Designing an antibody Fv against an ArsR family transcriptional regulator

The target, an ArsR family transcriptional regulator from Bacteroidota: MTYTKKERFSKRYQYISTLSRALSHPARLAILDYLAQQNQCVSGDITDKIPLSRPTVSQHLQELRKAGLIKGSISGKHVYYCVNAENIKQMEQELHNFLWGLAARAVPCEIGEH

The starting Fv, with each chain numbered sequentially: VH: QVQLQESGAEVMKPGASVKISCKATGYTFTDYDMEWMKQRPGGGLEYIGEIWPKVGSTYYNEKFKGKATFTADTSSNTAYMQLSSLTSEDSAVYYCARIYGPDEYWGQGTTLTVSS VL: DIELTQSPATLSVTPGDSVSLSCRASQSVEYLLHWYQQKSHEPPRLLIKYASVLDSGIPSRFSGSGSGTDFTLSINSVETEDFGMYFCGQKIFNKRTFGGGTKLEIK

Modelled complex:
Amino acid sequence: MTYTKKERFSKRYQYISTLSRALSHPARLAILDYLAQQNQCVSGDITDKIPLSRPTVSQHLQELRKAGLIKGSISGKHVYYCVNAENIKQMEQELHNFLWGLAARAVPCEIGEH
Amino acid sequence: QVQLQESGAEVMKPGASVKISCKATGYTFTDYDMEWMKQRPGGGLEYIGEIWPKVGSTYYNEKFKGKATFTADTSSNTAYMQLSSLTSEDSAVYYCARIYGPDEYWGQGTTLTVSS
Amino acid sequence: DIELTQSPATLSVTPGDSVSLSCRASQSVEYLLHWYQQKSHEPPRLLIKYASVLDSGIPSRFSGSGSGTDFTLSINSVETEDFGMYFCGQKIFNKRTFGGGTKLEIK
């Protein structure tokens, strides 16, 4: 048996990597922003708001749900989505500490051009 | 200026319950978690858990499940911790804290004494 | 849960001595280890964040080092205001833990 390359690294790095991959598409950012603006979980087709085909939007929603950024049910004829605010808050805290920790520990880098 | 003001010292009998408050000022109360810590005399700090006032979601350290209950009142910007079924092991100083990345703000501490 | 073990439990020193305090984690916390000072009747005060970064207003006689599981807080030339308790702490995946503390006391 072989491990995937990601399994060689800490659970925290794997967590941040999964989050970053979910956010690495502008369509998924737009979907999240749209869902965050709603007063309640949204049912129905959002292709009126996201300029992509219905299969492509569905793919992005599945990626966001797998990553824990949205919650809802995709079953039968009814699909309801909303942002997972609790998970997003945790994800933001871990990413914040990672990036801030990089910046805080960095030494000045004096690399010349050319 | 961020400030966390805890309620005053409490003296309680075994078996009672107590509710400690933490009033937050100087920031948007619903934007941050409020954490709670316990410190027995001469002992280290123990993390009890936290509440996110925006939605009321909580996390409890397993050791304190059934002992501590968190609530928050967003109209008064006040977080609460209730401790139930008090024993002498609950005698400690209790802190609320808002900790986010490099920024930390701690309450002044609430001393709880449980004695017969 | 990530357990933090501090040693020694107590250090008795004379002002002017240099000291080192140890914190060991049961599993890697990377650089996400913070050091706190606590004086009698006060809440903890952040000294060192992210293993080695001094918090604002902390004197340069304090320094931190280490990564992963082994961390050290150093005080070069202890001053009388430095006596008190010192804790290490971490929070990964919203689970905060602290070490048991090291008491720095006058000899």

All structures and binding outcomes described here were computed, and none was measured.

Step 1. The first mutation was light-chain Ser52→Gly, in CDR-L2, where the serine only grazed target Arg105. Per the model, it probably did not alter affinity. Glycine made no lasting contact, light-chain Tyr50 stopped resting against target Asn97, and light-chain Asn94 lost its hydrogen bond to target Gln90. The serine seemed to contribute little, and the starting design remained the baseline.

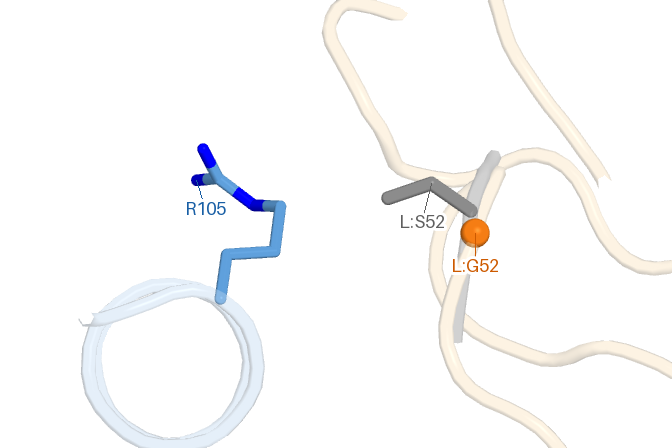
Light-chain Ser52→Gly near target Arg105, with the old side chain in gray, the new one in orange and target residues in blue. Dashes in these pictures mark polar contacts in a single prediction; the text counts only contacts that most of the models share.

Step 2. Light-chain Glu30→Ser replaced a CDR-L1 residue that formed a salt bridge with target Arg12, hydrogen-bonded to Ser10 and lay against Tyr13. The mutant was predicted to underperform the baseline by a wide margin. It could not be placed reliably on the target, so its contacts were unknown. A short, neutral serine cannot form a salt bridge, which may explain the loss. Glu30 stayed.

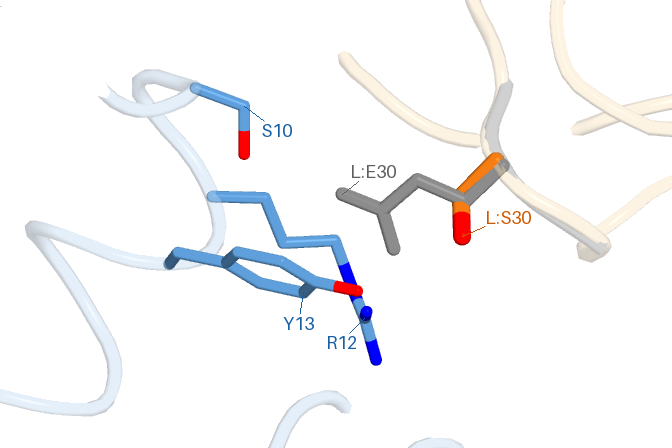
Light-chain Glu30→Ser, overlaid on the baseline pose, with target Ser10, Arg12 and Tyr13.

Step 3. Light-chain Tyr31→Asn changed the next residue in CDR-L1, which leaned on target Arg105. The model classed this mutation as strongly affinity-reducing and gave no dependable binding pose. An aromatic ring offers arginine a broad, electron-rich face, which a small amide probably could not replace. The baseline was unchanged.

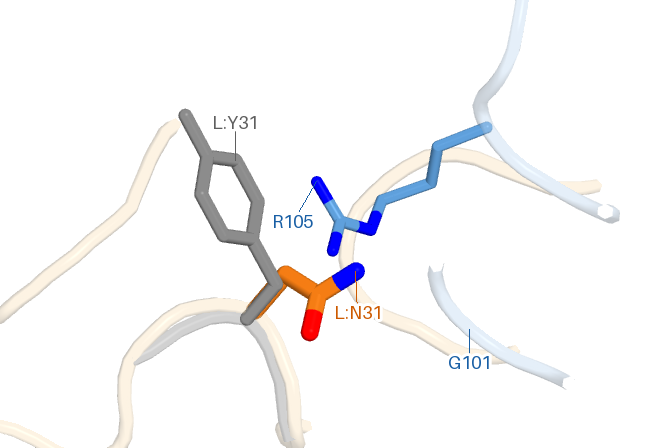
Light-chain Tyr31→Asn, overlaid on the baseline pose, with target Gly101 and Arg105.

Step 4. Light-chain Tyr50→Met altered a CDR-L2 residue that hydrogen-bonded to target Asn97 and sat against Asn97, Trp100, Gly101 and Arg105. In its presence, predicted binding appeared unaffected. Methionine still covered Asn97, Trp100 and Gly101, though it gave up the hydrogen bond and the Arg105 contact. Nonpolar bulk over this helical surface seemed to matter more than the hydroxyl. With nothing gained, tyrosine was retained.

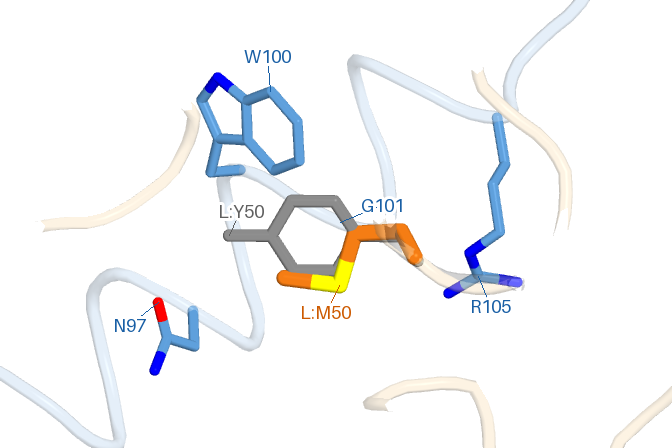
Light-chain Tyr50→Met with target Asn97, Trp100, Gly101 and Arg105.

Step 5. Light-chain Val53→Glu put a charge in CDR-L2, where valine had nestled against target Ala104 and Arg105. With it in place, the modelled Fv plausibly bound far worse, and its position on the target was uncertain. Although glutamate can pair with arginine, the likely cost was losing a compact hydrophobic contact and crowding a carboxylate against alanine. The mutation was dropped.

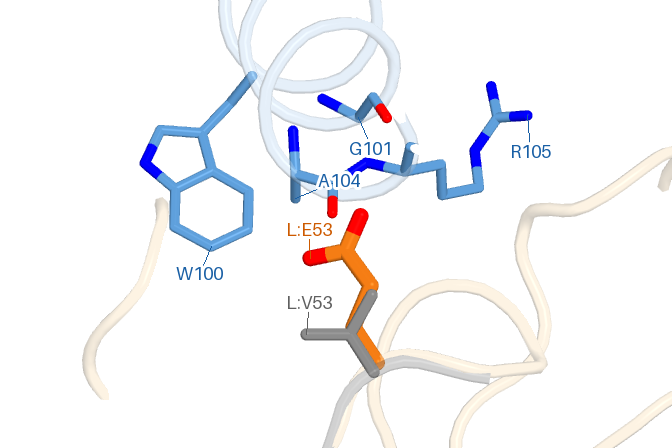
Light-chain Val53→Glu, overlaid on the baseline pose, with target Trp100, Gly101, Ala104 and Arg105.

Step 6. Heavy-chain Val55→Leu lengthened a CDR-H2 side chain that had hardly reached target Glu86. The target was predicted to be engaged better than by the baseline. Leucine settled against Glu86, probably because its extra carbon bridged the gap; even a charged residue has a nonpolar stem that can be covered. This design became the baseline.

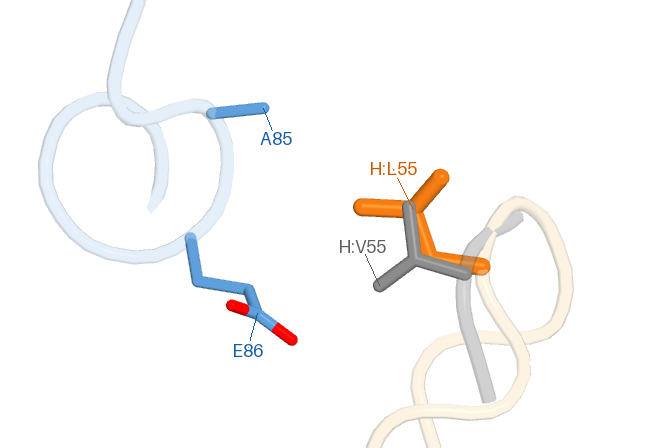
Heavy-chain Val55→Leu with target Ala85 and Glu86.

Step 7. Light-chain Tyr31→Asn was tried on the Leu55 baseline, in which the tyrosine still lay against target Arg105. Per the model, it probably lowered affinity sharply, and again no trustworthy pose emerged. The heavy-chain gain apparently could not make up for the missing ring, and Tyr31 was kept.

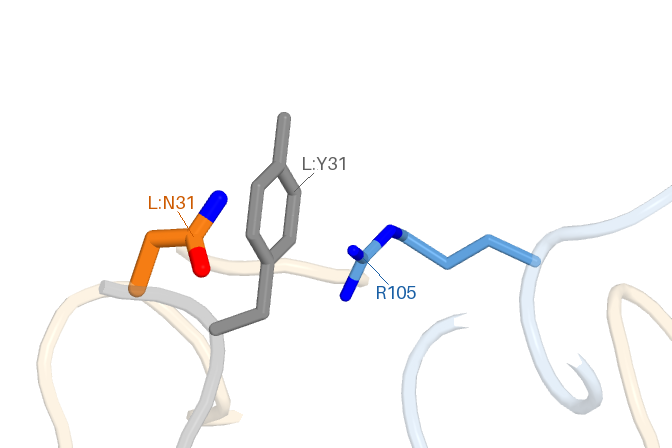
Light-chain Tyr31→Asn with target Arg105.

Step 8. Heavy-chain Asp33→Tyr replaced a CDR-H1 residue that made a salt bridge with target Lys89 and a hydrogen bond to Gln93. The mutant was expected to outbind the baseline. Tyrosine lay against both Lys89 and Gln93, and heavy-chain Tyr100 also came to rest on Gln93. These side chains stand one helical turn apart, and covering them was probably worth more than the polar bonds, which must compete with water. Tyr33 joined Leu55 in the baseline.

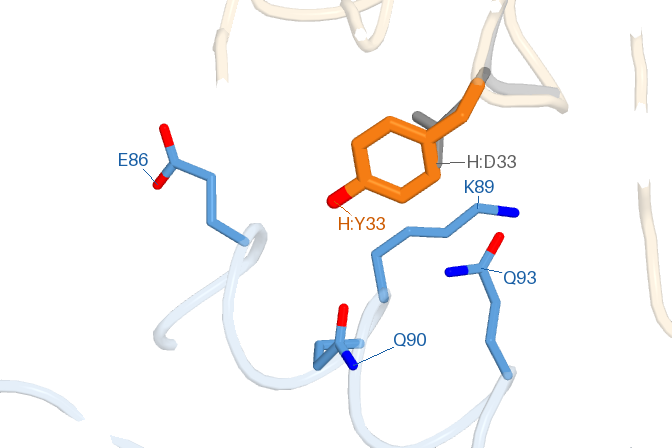
Heavy-chain Asp33→Tyr with target Glu86, Lys89, Gln90 and Gln93.

Step 9. Light-chain Glu30→Asp shortened the acidic residue that met target Ser10, Arg12 and Tyr13. The model classed it as affinity-neutral. Aspartate preserved the Arg12 salt bridge and the Tyr13 contact but lost the hydrogen bond to Ser10. Taken with step 2, this suggested that the negative charge mattered and the Ser10 bond was dispensable. The baseline kept glutamate.

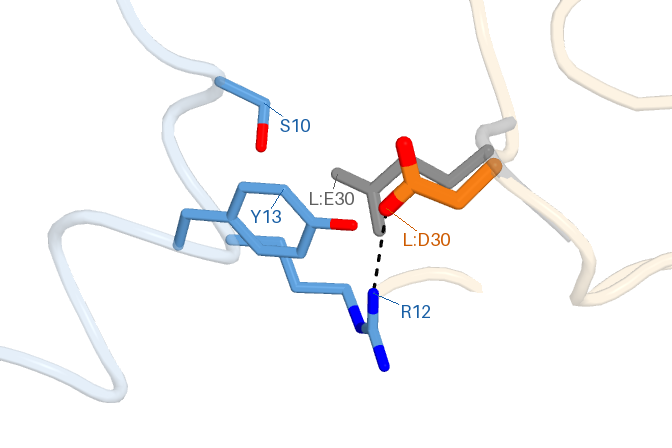
Light-chain Glu30→Asp with target Ser10, Arg12 and Tyr13.

Step 10. Light-chain Tyr31→Asn was tested on the baseline carrying heavy-chain Tyr33 and Leu55, again removing the ring beside target Arg105. Predicted binding appeared diminished, though less severely than in steps 3 and 7. This time a pose was available: asparagine still touched Arg105, while heavy-chain Leu55 lost contact with target Glu86. Merely reaching the arginine seemed insufficient, and the mutation was not adopted.

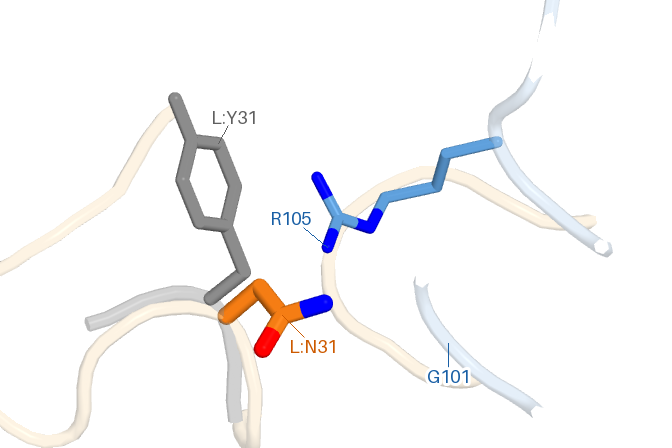
Light-chain Tyr31→Asn with target Gly101 and Arg105.

Step 11. Light-chain Tyr31→Leu offered target Arg105 an aliphatic side chain in place of the ring it had rested on. The modelled Fv plausibly bound worse. Leucine maintained the contact, and Arg105 even gained hydrogen bonds from the light-chain Tyr50 backbone and from light-chain Ser52, so the contacts alone did not explain the decline. Since neither asparagine nor leucine sufficed, tyrosine's aromatic face or its hydroxyl probably mattered. Tyr31 remained.

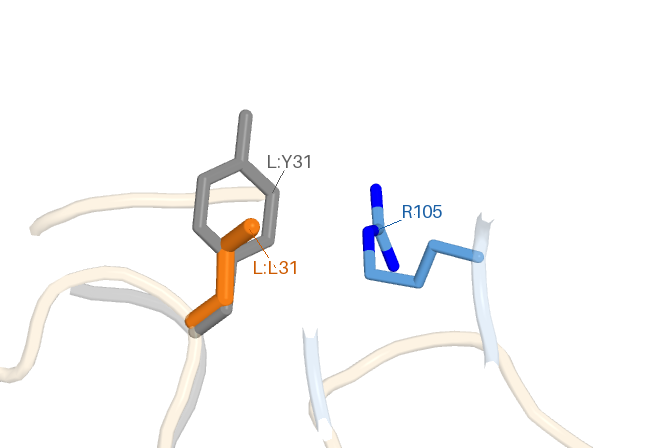
Light-chain Tyr31→Leu with target Arg105.

Step 12. Heavy-chain Gly101→Arg added a long, charged side chain to CDR-H3, where glycine had only brushed target His96 and Asn97. The target was predicted to be engaged about as well as by the baseline. The backbone of Arg101 hydrogen-bonded to His96, as did heavy-chain Tyr100, but heavy-chain Trp52 and Leu55 both lost contact with target Glu86. Gains and losses may have cancelled, and the baseline stood.

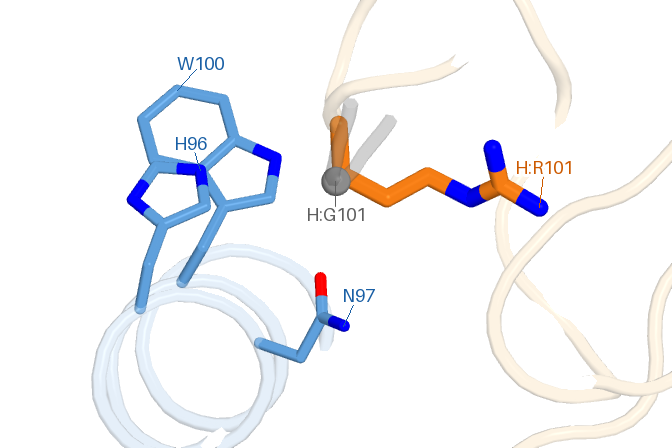
Heavy-chain Gly101→Arg with target His96, Asn97 and Trp100.

Step 13. Heavy-chain Ser57→Arg changed a CDR-H2 residue that touched target Glu86 and hydrogen-bonded to it. Per the model, it probably lowered affinity. Arginine stayed against Glu86 and formed a salt bridge with it, so the contacts gave no clear reason for the loss. Immobilizing a flexible side chain and stripping away its water may have cost more than the ion pair returned. Serine was kept.

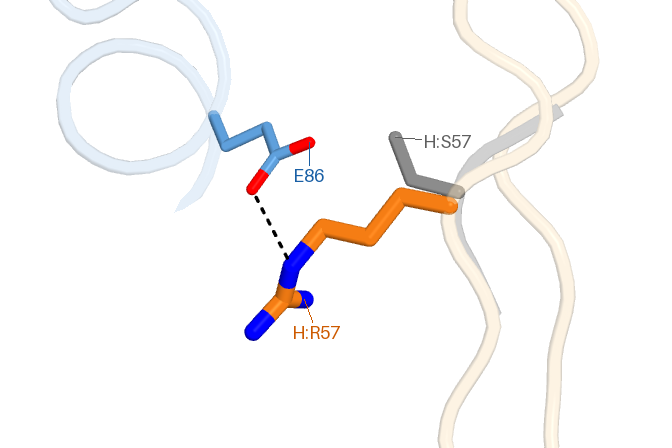
Heavy-chain Ser57→Arg with target Glu86.

Step 14. Heavy-chain Gly101→Asn placed a short amide at the CDR-H3 position that had skimmed target His96 and Asn97. The mutant was predicted to outbind the baseline. Like arginine, asparagine hydrogen-bonded to His96 through its backbone, but it also bonded to target Asn97 and fitted against Trp100. This closer fit probably outweighed the loss of hydrogen bonds from heavy-chain Ser57 to target Glu86 and from light-chain Tyr50 to target Asn97. Asn101 was carried forward.

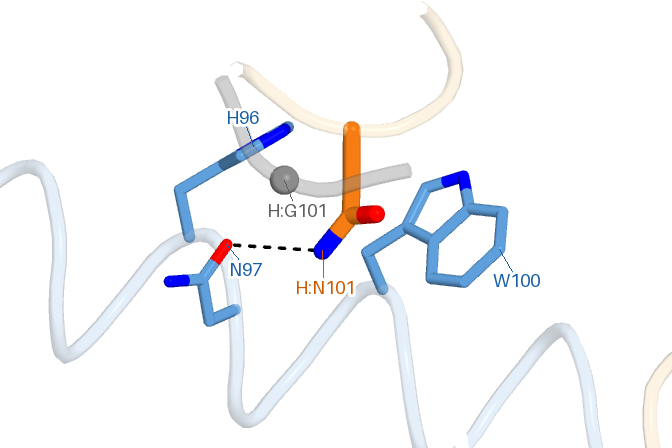
Heavy-chain Gly101→Asn with target His96, Asn97 and Trp100.

Step 15. Heavy-chain Tyr100→Leu replaced a CDR-H3 residue that hydrogen-bonded to target Glu92 and spread across Glu92, Gln93 and His96. The model classed it as strongly affinity-reducing. Leucine made only a glancing contact with target Asn97. Heavy-chain Asn101 lost its bonds to His96 and Asn97, and heavy-chain Trp52 left target Glu86, although light-chain Tyr50 regained its bond to Asn97. The tyrosine probably both gripped the helix and positioned the neighboring loop residue, and it was retained.

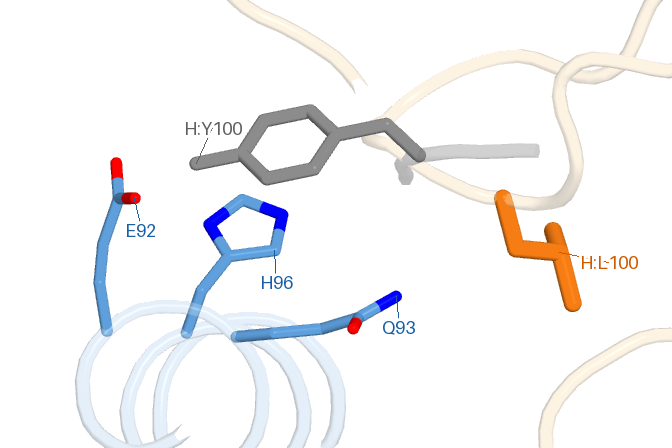
Heavy-chain Tyr100→Leu with target Glu92, Gln93 and His96.

The best design came from step 14 and carried heavy-chain Asp33→Tyr/Val55→Leu/Gly101→Asn, with the light chain unchanged. It was predicted to bind far better than the starting Fv, with a confidently modelled interface.

Its sequence: VH: QVQLQESGAEVMKPGASVKISCKATGYTFTDYYMEWMKQRPGGGLEYIGEIWPKLGSTYYNEKFKGKATFTADTSSNTAYMQLSSLTSEDSAVYYCARIYNPDEYWGQGTTLTVSS VL: DIELTQSPATLSVTPGDSVSLSCRASQSVEYLLHWYQQKSHEPPRLLIKYASVLDSGIPSRFSGSGSGTDFTLSINSVETEDFGMYFCGQKIFNKRTFGGGTKLEIK

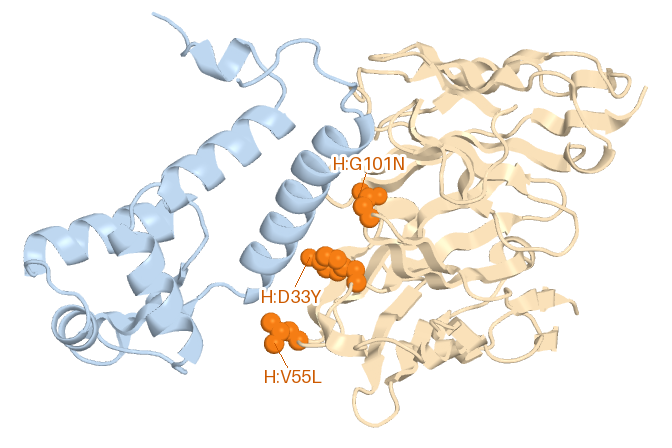
The final complex, with the target in pale blue, the Fv in pale orange and side chains that differ from the start as orange spheres.

Along the target's helical stretch from Ala85 to Arg105, the predictions favored broad side-chain coverage supported by well-placed hydrogen bonds. On the heavy chain, that meant tyrosine at position 33 over target Lys89 and Gln93, tyrosine at 100 over Glu92, Gln93 and His96, and a compact amide at 101 beside His96, Asn97 and Trp100. Leucine was preferred to valine at heavy-chain 55, although its Glu86 contact was not evident in the final model.

On the light chain, the predictions favored an acid at position 30 for target Arg12, tyrosine at 31 for Arg105, a bulky tyrosine or methionine at 50 over Trp100 and Gly101, and a small hydrophobic residue at 53 by Ala104. Heavy-chain Trp52 and Pro102 and light-chain Leu32 and Phe93 also lined the modelled interface but were never varied.

The predictions argued against removing the charge at light-chain 30 or replacing the tyrosines at light-chain 31 and heavy-chain 100 with smaller, nonaromatic residues. They also discouraged adding a charge simply because an opposite one lay nearby: glutamate at light-chain 53 and arginine at heavy-chain 57 both reduced computed affinity.